The target was an RES domain-containing protein.

Target sequence: MASAWRIVRAARVSTAFTGEGSRLYGGRWNSRGTPVVYVSEHESLAALEIFVHTMPLSPTERYFSFRVDWDDKLTEYFPIKSLPPDWNAEPPTNGSMRVGDDWVRTGRSAVLALPSLLSRSELNFLLNPTHPDFKKIKIASPVEYRFDPRMLGP

Starting minibinder sequence: SKEELEKRIEMLLFRMPGLRVFFEKDKNVASSEAVVRLAKKYYDKLKAAVKELKNPRYEEQAKVAGKIYREMEKELRERKRAAS

A model of the two together, with the target as the first chain:
Amino acid sequence: MASAWRIVRAARVSTAFTGEGSRLYGGRWNSRGTPVVYVSEHESLAALEIFVHTMPLSPTERYFSFRVDWDDKLTEYFPIKSLPPDWNAEPPTNGSMRVGDDWVRTGRSAVLALPSLLSRSELNFLLNPTHPDFKKIKIASPVEYRFDPRMLGP
Amino acid sequence: SKEELEKRIEMLLFRMPGLRVFFEKDKNVASSEAVVRLAKKYYDKLKAAVKELKNPRYEEQAKVAGKIYREMEKELRERKRAAS
Repeated sequence: MASAWRIVRAARVSTAFTGEGSRLYGGRWNSRGTPVVYVSEHESLAALEIFVHTMPLSPTERYFSFRVDWDDKLTEYFPIKSLPPDWNAEPPTNGSMRVGDDWVRTGRSAVLALPSLLSRSELNFLLNPTHPDFKKIKIASPVEYRFDPRMLGP
Repeated sequence: SKEELEKRIEMLLFRMPGLRVFFEKDKNVASSEAVVRLAKKYYDKLKAAVKELKNPRYEEQAKVAGKIYREMEKELRERKRAAS
């Protein structure tokens, strides 16, 4: 059994697992037009990703955390040796984006495990919302996530 | 521009205490390593930006950020020892 977390702003709760955000804007592992859902191996990693990409965190913004569970047989572990050499570049490159694009296009698995740029010993996962096995992923009801007030802007 | 450099410095100065909060709340080694690695990266970028801008106020604030990073690095070594 594998577990992961996704934290979203309150306004995005209803679309948290559709891949709409990634389809519209792209991400490290997908180009615009490819719907994927990003989840992190630990809730703390998910929170850290928001913290680094949202500056400053607003005291009035509300966040919600989803726990996600699935049978690990659904997971494809992307081989480290197959990673494009610049996968960790900022901004992301077409090389890493093609990893997720090709994975979705071929439909070869419902879950893809990839390295985290932020945490070398943790994983991020992509979920493919268009894969037939996506329905086997258990998505818990969201719980409000509160950043420590010391992490918020004025 | 100078304005962009100042915005970057302020962002990095804000991130350092926030990383300390993460470090205090989640003590497992993997998370601790991730936070300290980020803190080092941000401190290195902060030092470079502050040197380029040459503003004494930011230089003092960068010293405080350096202390935060060094304290977390020291504690990480203790966490690794305790986990082994």

All structures and binding effects described here were predicted by computation, and none was measured.

## Candidate 1: Gly18

Phenylalanine was introduced in place of Gly18, which lay in the binder's first helix and grazed target Phe51 and Met151. Predicted affinity after this substitution was greatly reduced. No reliable binding arrangement emerged, perhaps because the ring lacked room. The starting design remained the parent, the best design so far.

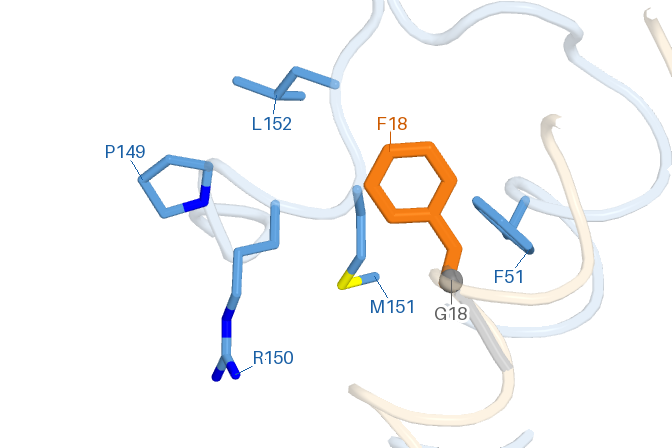
Phenylalanine (orange) in place of binder Gly18 (gray), overlaid on the parent's pose, with target Phe51, Arg150 and Met151 (blue). Throughout, dashed lines are the polar contacts of just the one model drawn; the text counts only contacts that most of the models share.

## Candidate 2: Tyr42

Arginine stood in place of Tyr42, a residue of the binder's second helix that brushed target Val52. With arginine introduced, the computed verdict was severe impairment. The complex could not be modelled confidently; a charge may have been unwelcome beside nonpolar valine.

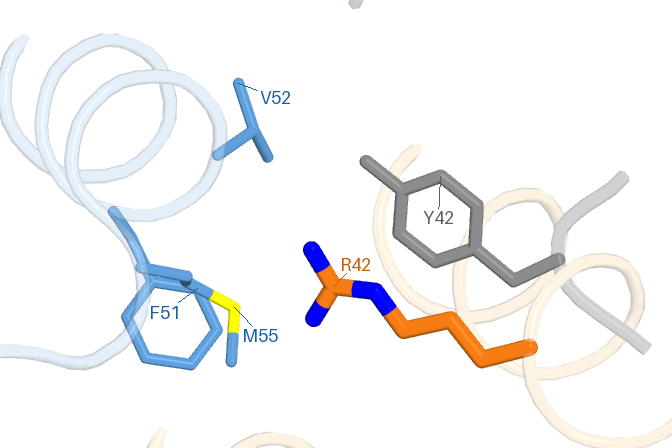
Arginine in place of binder Tyr42, with target Phe51, Val52 and Met55.

## Candidate 3: Phe22

Valine was tried in place of Phe22, whose ring reached from the binder's first helix to target Ala47, Leu48, Phe51 and Met151. This rendered the binder far less potent in the prediction. No dependable pose was found, suggesting that valine was too short for this hydrophobic patch.

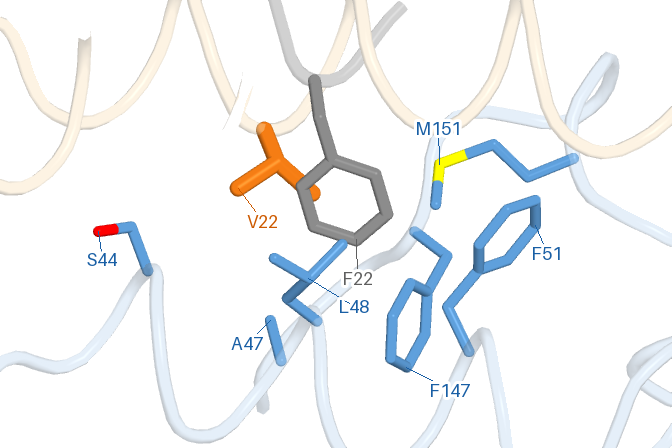
Valine in place of binder Phe22, with target Ala47, Leu48, Phe51 and Met151.

## Candidate 4: Asp44

The binder's second helix received glutamate in place of Asp44, which had no lasting target contact. Predicted affinity afterward was essentially unchanged, and the parent was retained. Glutamate kept the charge and likewise stayed clear of the target.

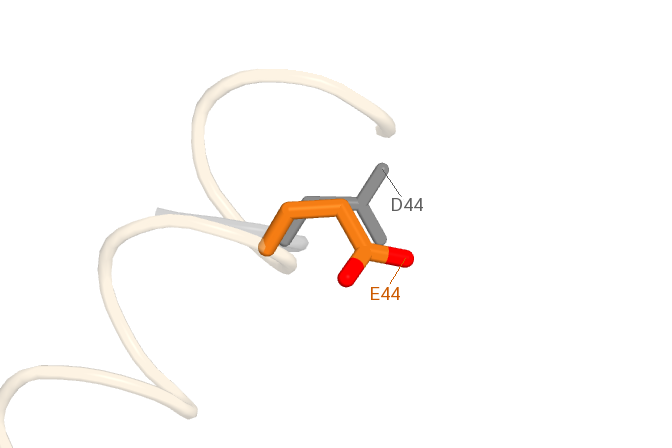
Glutamate in place of binder Asp44, with no target residue close enough to draw.

## Candidate 5: Ser31

Threonine was introduced in place of Ser31, which hydrogen-bonded from the binder's second helix to target Ser44. The predicted verdict for binding was a large improvement, and this candidate became the parent. Thr31 nestled against target Ser44 and Leu48 and hydrogen-bonded to target Glu122 through backbone and side chain. Binder Val35 also reached target Leu48, while binder Phe22 traded target Phe51 for Ser44. The added methyl group probably tightened packing while preserving a hydroxyl.

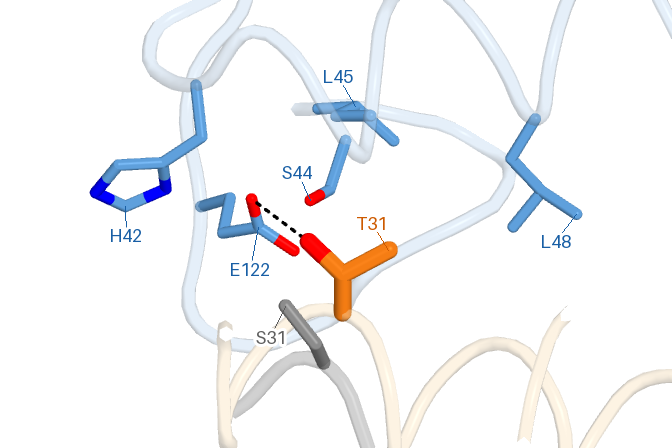
Threonine in place of binder Ser31, with target Ser44, Leu48 and Glu122.

## Candidate 6: Thr31

Lysine stood in place of binder Thr31, the partner of target Ser44, Leu48 and Glu122. It rendered the modelled binder much less potent, so threonine stayed. Lys31 formed a salt bridge with target Glu122 and touched target Ser44 and Leu45, but both it and binder Val35 lost target Leu48. Charge pairing apparently could not replace a compact fit.

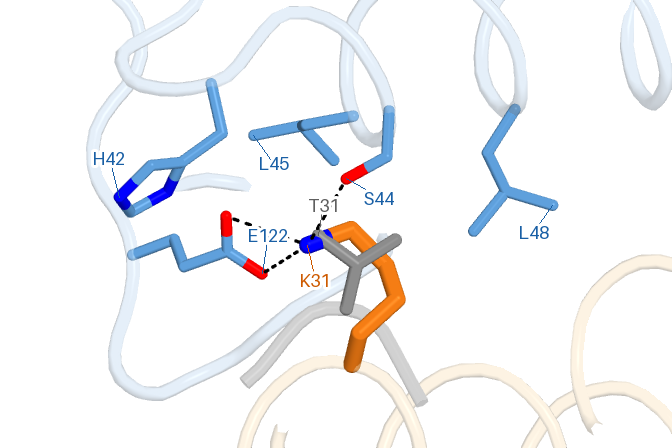
Lysine in place of binder Thr31, with target Ser44, Leu45, Leu48 and Glu122.

## Candidate 7: Ala65

The binder's third helix received methionine in place of Ala65, which made no persistent target contact. Predicted affinity improved, and the substitution was carried forward. Met65 also stayed off the target, although binder Arg15 gained contacts with target Phe51 and Val52, and binder Lys25 with target Asp148. Any effect was presumably indirect, and the contacts did not reveal how it arose.

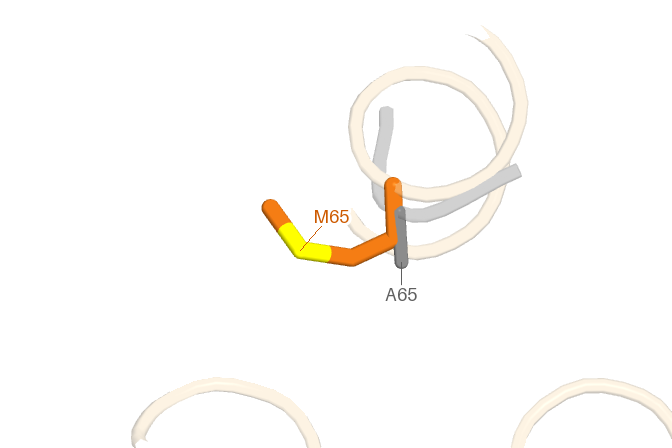
Methionine in place of binder Ala65, with no target residue close enough to draw.

## Candidate 8: Arg15

Lysine was tried in place of Arg15 in the binder's first helix. Arginine had hydrogen-bonded to the target backbone at Phe51 and Val52 and rested against target Val52 and Met55. The computed verdict was no appreciable change, and arginine stayed. Lys15 kept the Val52 bond and Met55 contact, which seemingly sufficed.

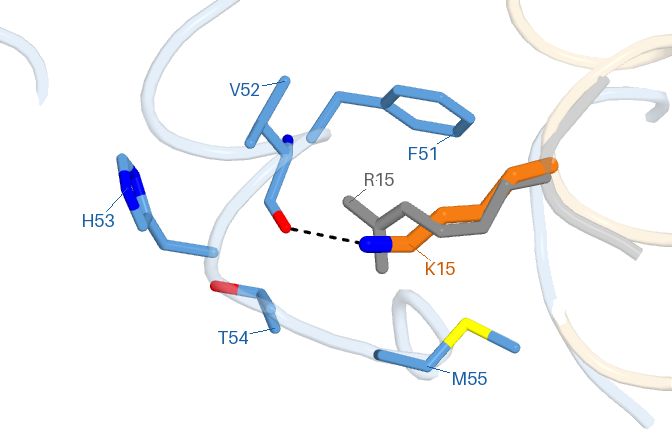
Lysine in place of binder Arg15, with target Phe51, Val52 and Met55.

## Candidate 9: Phe22

Valine again stood in place of binder Phe22, which now touched target Ser44, Ala47, Leu48 and Met151. The substitution was predicted to render the binder far less potent. Val22 reached only Met151, and binder Glu24 lost its salt bridge to target Arg150. The newer parent apparently still depended on the ring.

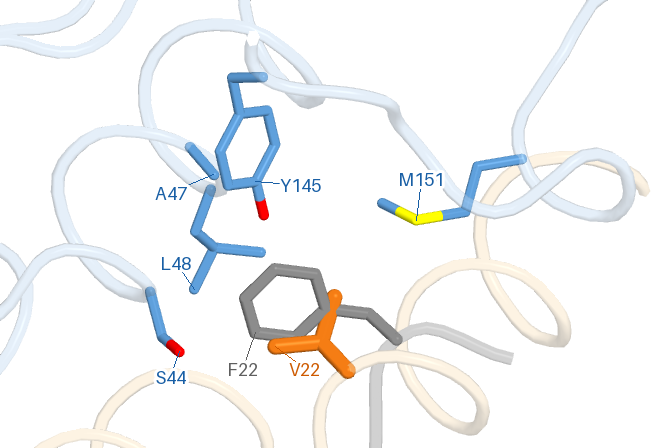
Valine in place of binder Phe22, with target Ser44, Ala47, Leu48 and Met151.

## Candidate 10: Phe14

The binder's first helix received tyrosine in place of Phe14, which lay against target Pro56 and Gly153. Computed affinity was about the same, and the parent stood. Tyr14 added contact with target Phe51 and hydrogen bonds to the target backbone at Leu57 and Met151. Binder Met11 and Arg15 lost target Met55, possibly offsetting those gains.

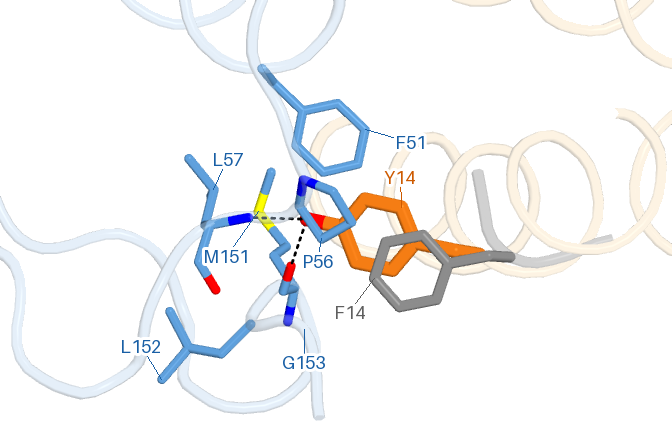
Tyrosine in place of binder Phe14, with target Phe51, Pro56, Leu57 and Met151.

## Candidate 11: Phe22

Methionine was introduced in place of binder Phe22, the ring covering target Ser44, Ala47, Leu48 and Met151. The predicted verdict was severe impairment. Met22 retained all but Ser44, suggesting that a flexible hydrophobic chain could not match a broad, rigid ring.

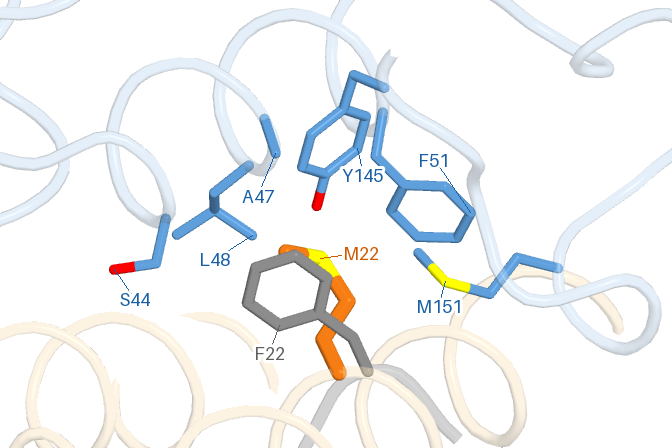
Methionine in place of binder Phe22, with target Ala47, Leu48 and Met151.

## Candidate 12: Phe22

Serine was tried in place of binder Phe22, facing the same target patch. It rendered the binder far less potent by prediction. No trustworthy complex emerged, plausibly because small, polar serine left the hydrophobic surface uncovered.

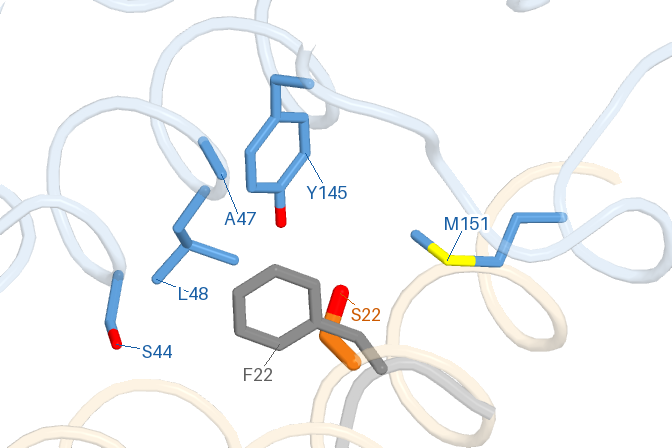
Serine in place of binder Phe22, overlaid on the parent's pose, with target Ala47, Leu48 and Met151.

## Candidate 13: Leu38

The binder's second helix received phenylalanine in place of Leu38, which lightly touched target Leu48 and Val52. Predicted affinity was reduced. Phe38 pressed against both and target Leu118, but binder Phe22 changed partners and binder Glu24 lost its salt bridge. The extra bulk may have unsettled the surrounding interface.

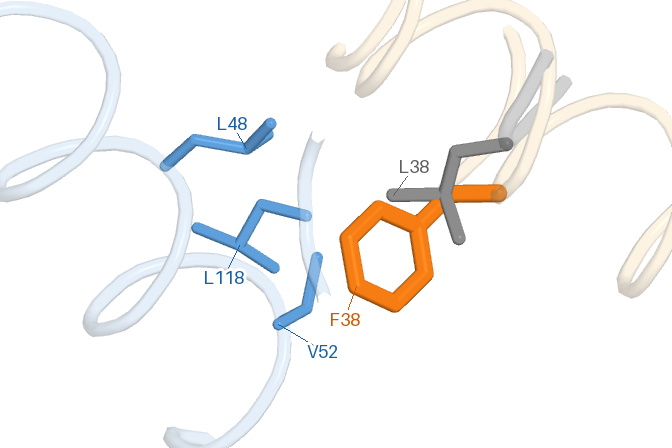
Phenylalanine in place of binder Leu38, with target Leu48, Val52 and Leu118.

## Candidate 14: Gly18

Glutamine stood in place of binder Gly18, which skimmed target Phe51 and Met151. The computed verdict for binding was impairment. Gln18 contacted both and hydrogen-bonded to the target backbone from Arg150 to Leu152, yet binder Met11, Phe14 and Arg15 surrendered earlier contacts. A side chain here probably displaced the helix.

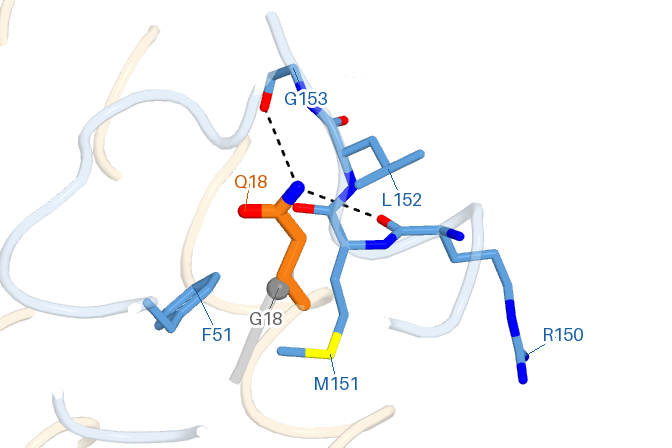
Glutamine in place of binder Gly18, with target Phe51, Arg150, Met151 and Leu152.

## Candidate 15: Phe14

Isoleucine was introduced in place of binder Phe14, a neighbor of target Pro56 and Gly153. It rendered the modelled binder neither clearly more nor less potent and was not kept. Ile14 held no stable target contact, implying that the ring had contributed little.

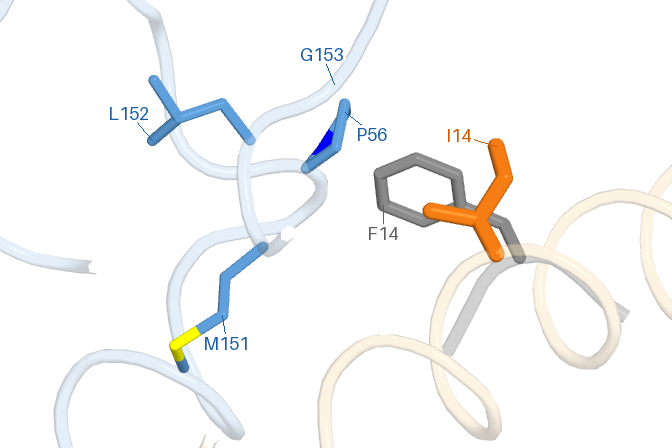
Isoleucine in place of binder Phe14, with target Pro56 and Gly153.

## Candidate 16: Pro17

The binder's first helix received asparagine in place of Pro17, which had no sustained target contact. Predicted affinity improved, making this candidate the parent. Asn17 only grazed target Arg150, binder Arg20 approached that like charge, and binder Arg15 lost its hydrogen bonds to the target backbone. These contacts did not explain the gain, though removing proline may have relieved helical strain.

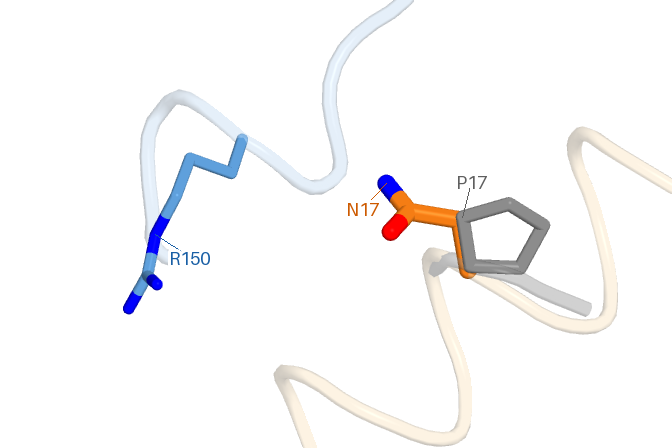
Asparagine in place of binder Pro17, with target Arg150.

## Candidate 17: Gly18

Threonine was tried in place of binder Gly18, still in glancing contact with target Phe51 and Met151. With threonine introduced, the predicted verdict was impairment. Thr18 lay against both, but binder Phe14 lost target Leu152 and Gly153, again suggesting crowding.

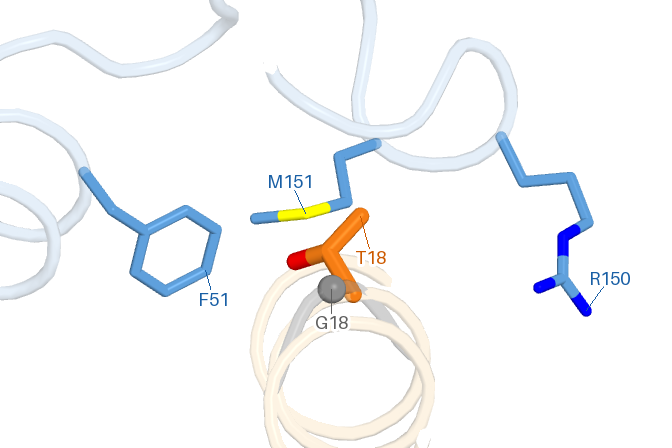
Threonine in place of binder Gly18, with target Phe51, Arg150 and Met151.

## Candidate 18: Phe14

Threonine stood in place of binder Phe14, which now touched target Met55, Pro56, Leu152 and Gly153. This left the binder about equally potent in the prediction, and the parent was retained. Thr14 made no lasting target contact, so that packing appeared dispensable.

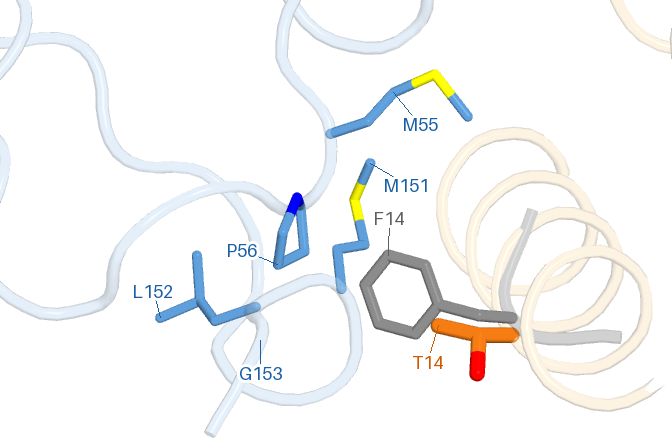
Threonine in place of binder Phe14, with target Met55, Pro56, Leu152 and Gly153.

## Candidate 19: Phe14

Valine was introduced in place of binder Phe14, beside those same target residues. Predicted affinity was essentially unchanged, and phenylalanine stayed. Val14 touched only target Met55, consistent with a tolerant position.

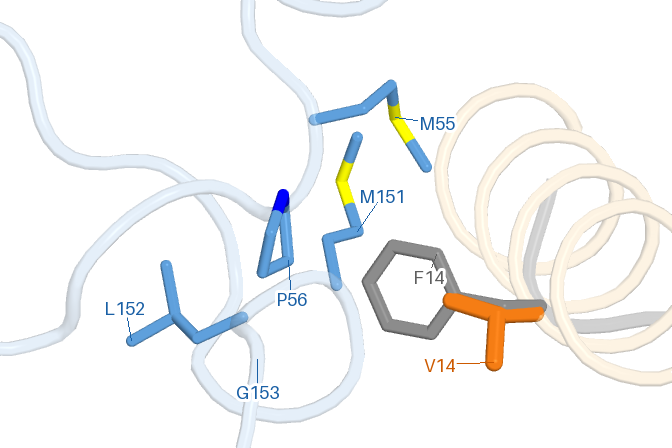
Valine in place of binder Phe14, with target Met55, Pro56, Leu152 and Gly153.

## The resulting design

The best design carried threonine in place of Ser31, methionine in place of Ala65 and asparagine in place of Pro17. Its interface was confidently modelled, and its predicted binding was far better than the starting design's.

Final sequence: SKEELEKRIEMLLFRMNGLRVFFEKDKNVATSEAVVRLAKKYYDKLKAAVKELKNPRYEEQAKVMGKIYREMEKELRERKRAAS

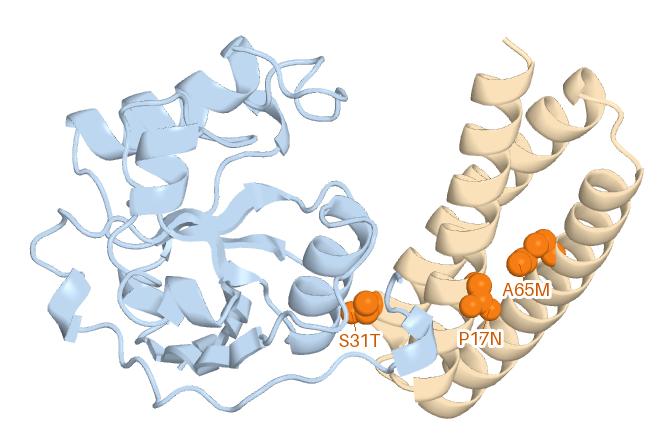
The final complex, with the target pale blue, the binder pale orange and the substituted side chains as orange spheres.

The predictions favored a binder that covered target Ala47, Leu48 and Met151 with phenylalanine at position 22, and met target Ser44, Leu48 and Glu122 with a compact, hydroxyl-bearing threonine at 31. Around these binder anchors they favored glycine at 18, leucine over phenylalanine at 38 and tyrosine over arginine at 42. Binder Met65 and Asn17 helped for less evident reasons, while position 14 tolerated varied side chains and position 15 accepted either arginine or lysine. The predictions argued against smaller or more flexible residues at 22, lysine at 31 and added bulk at 18 or 38, even where the new side chain made additional contacts.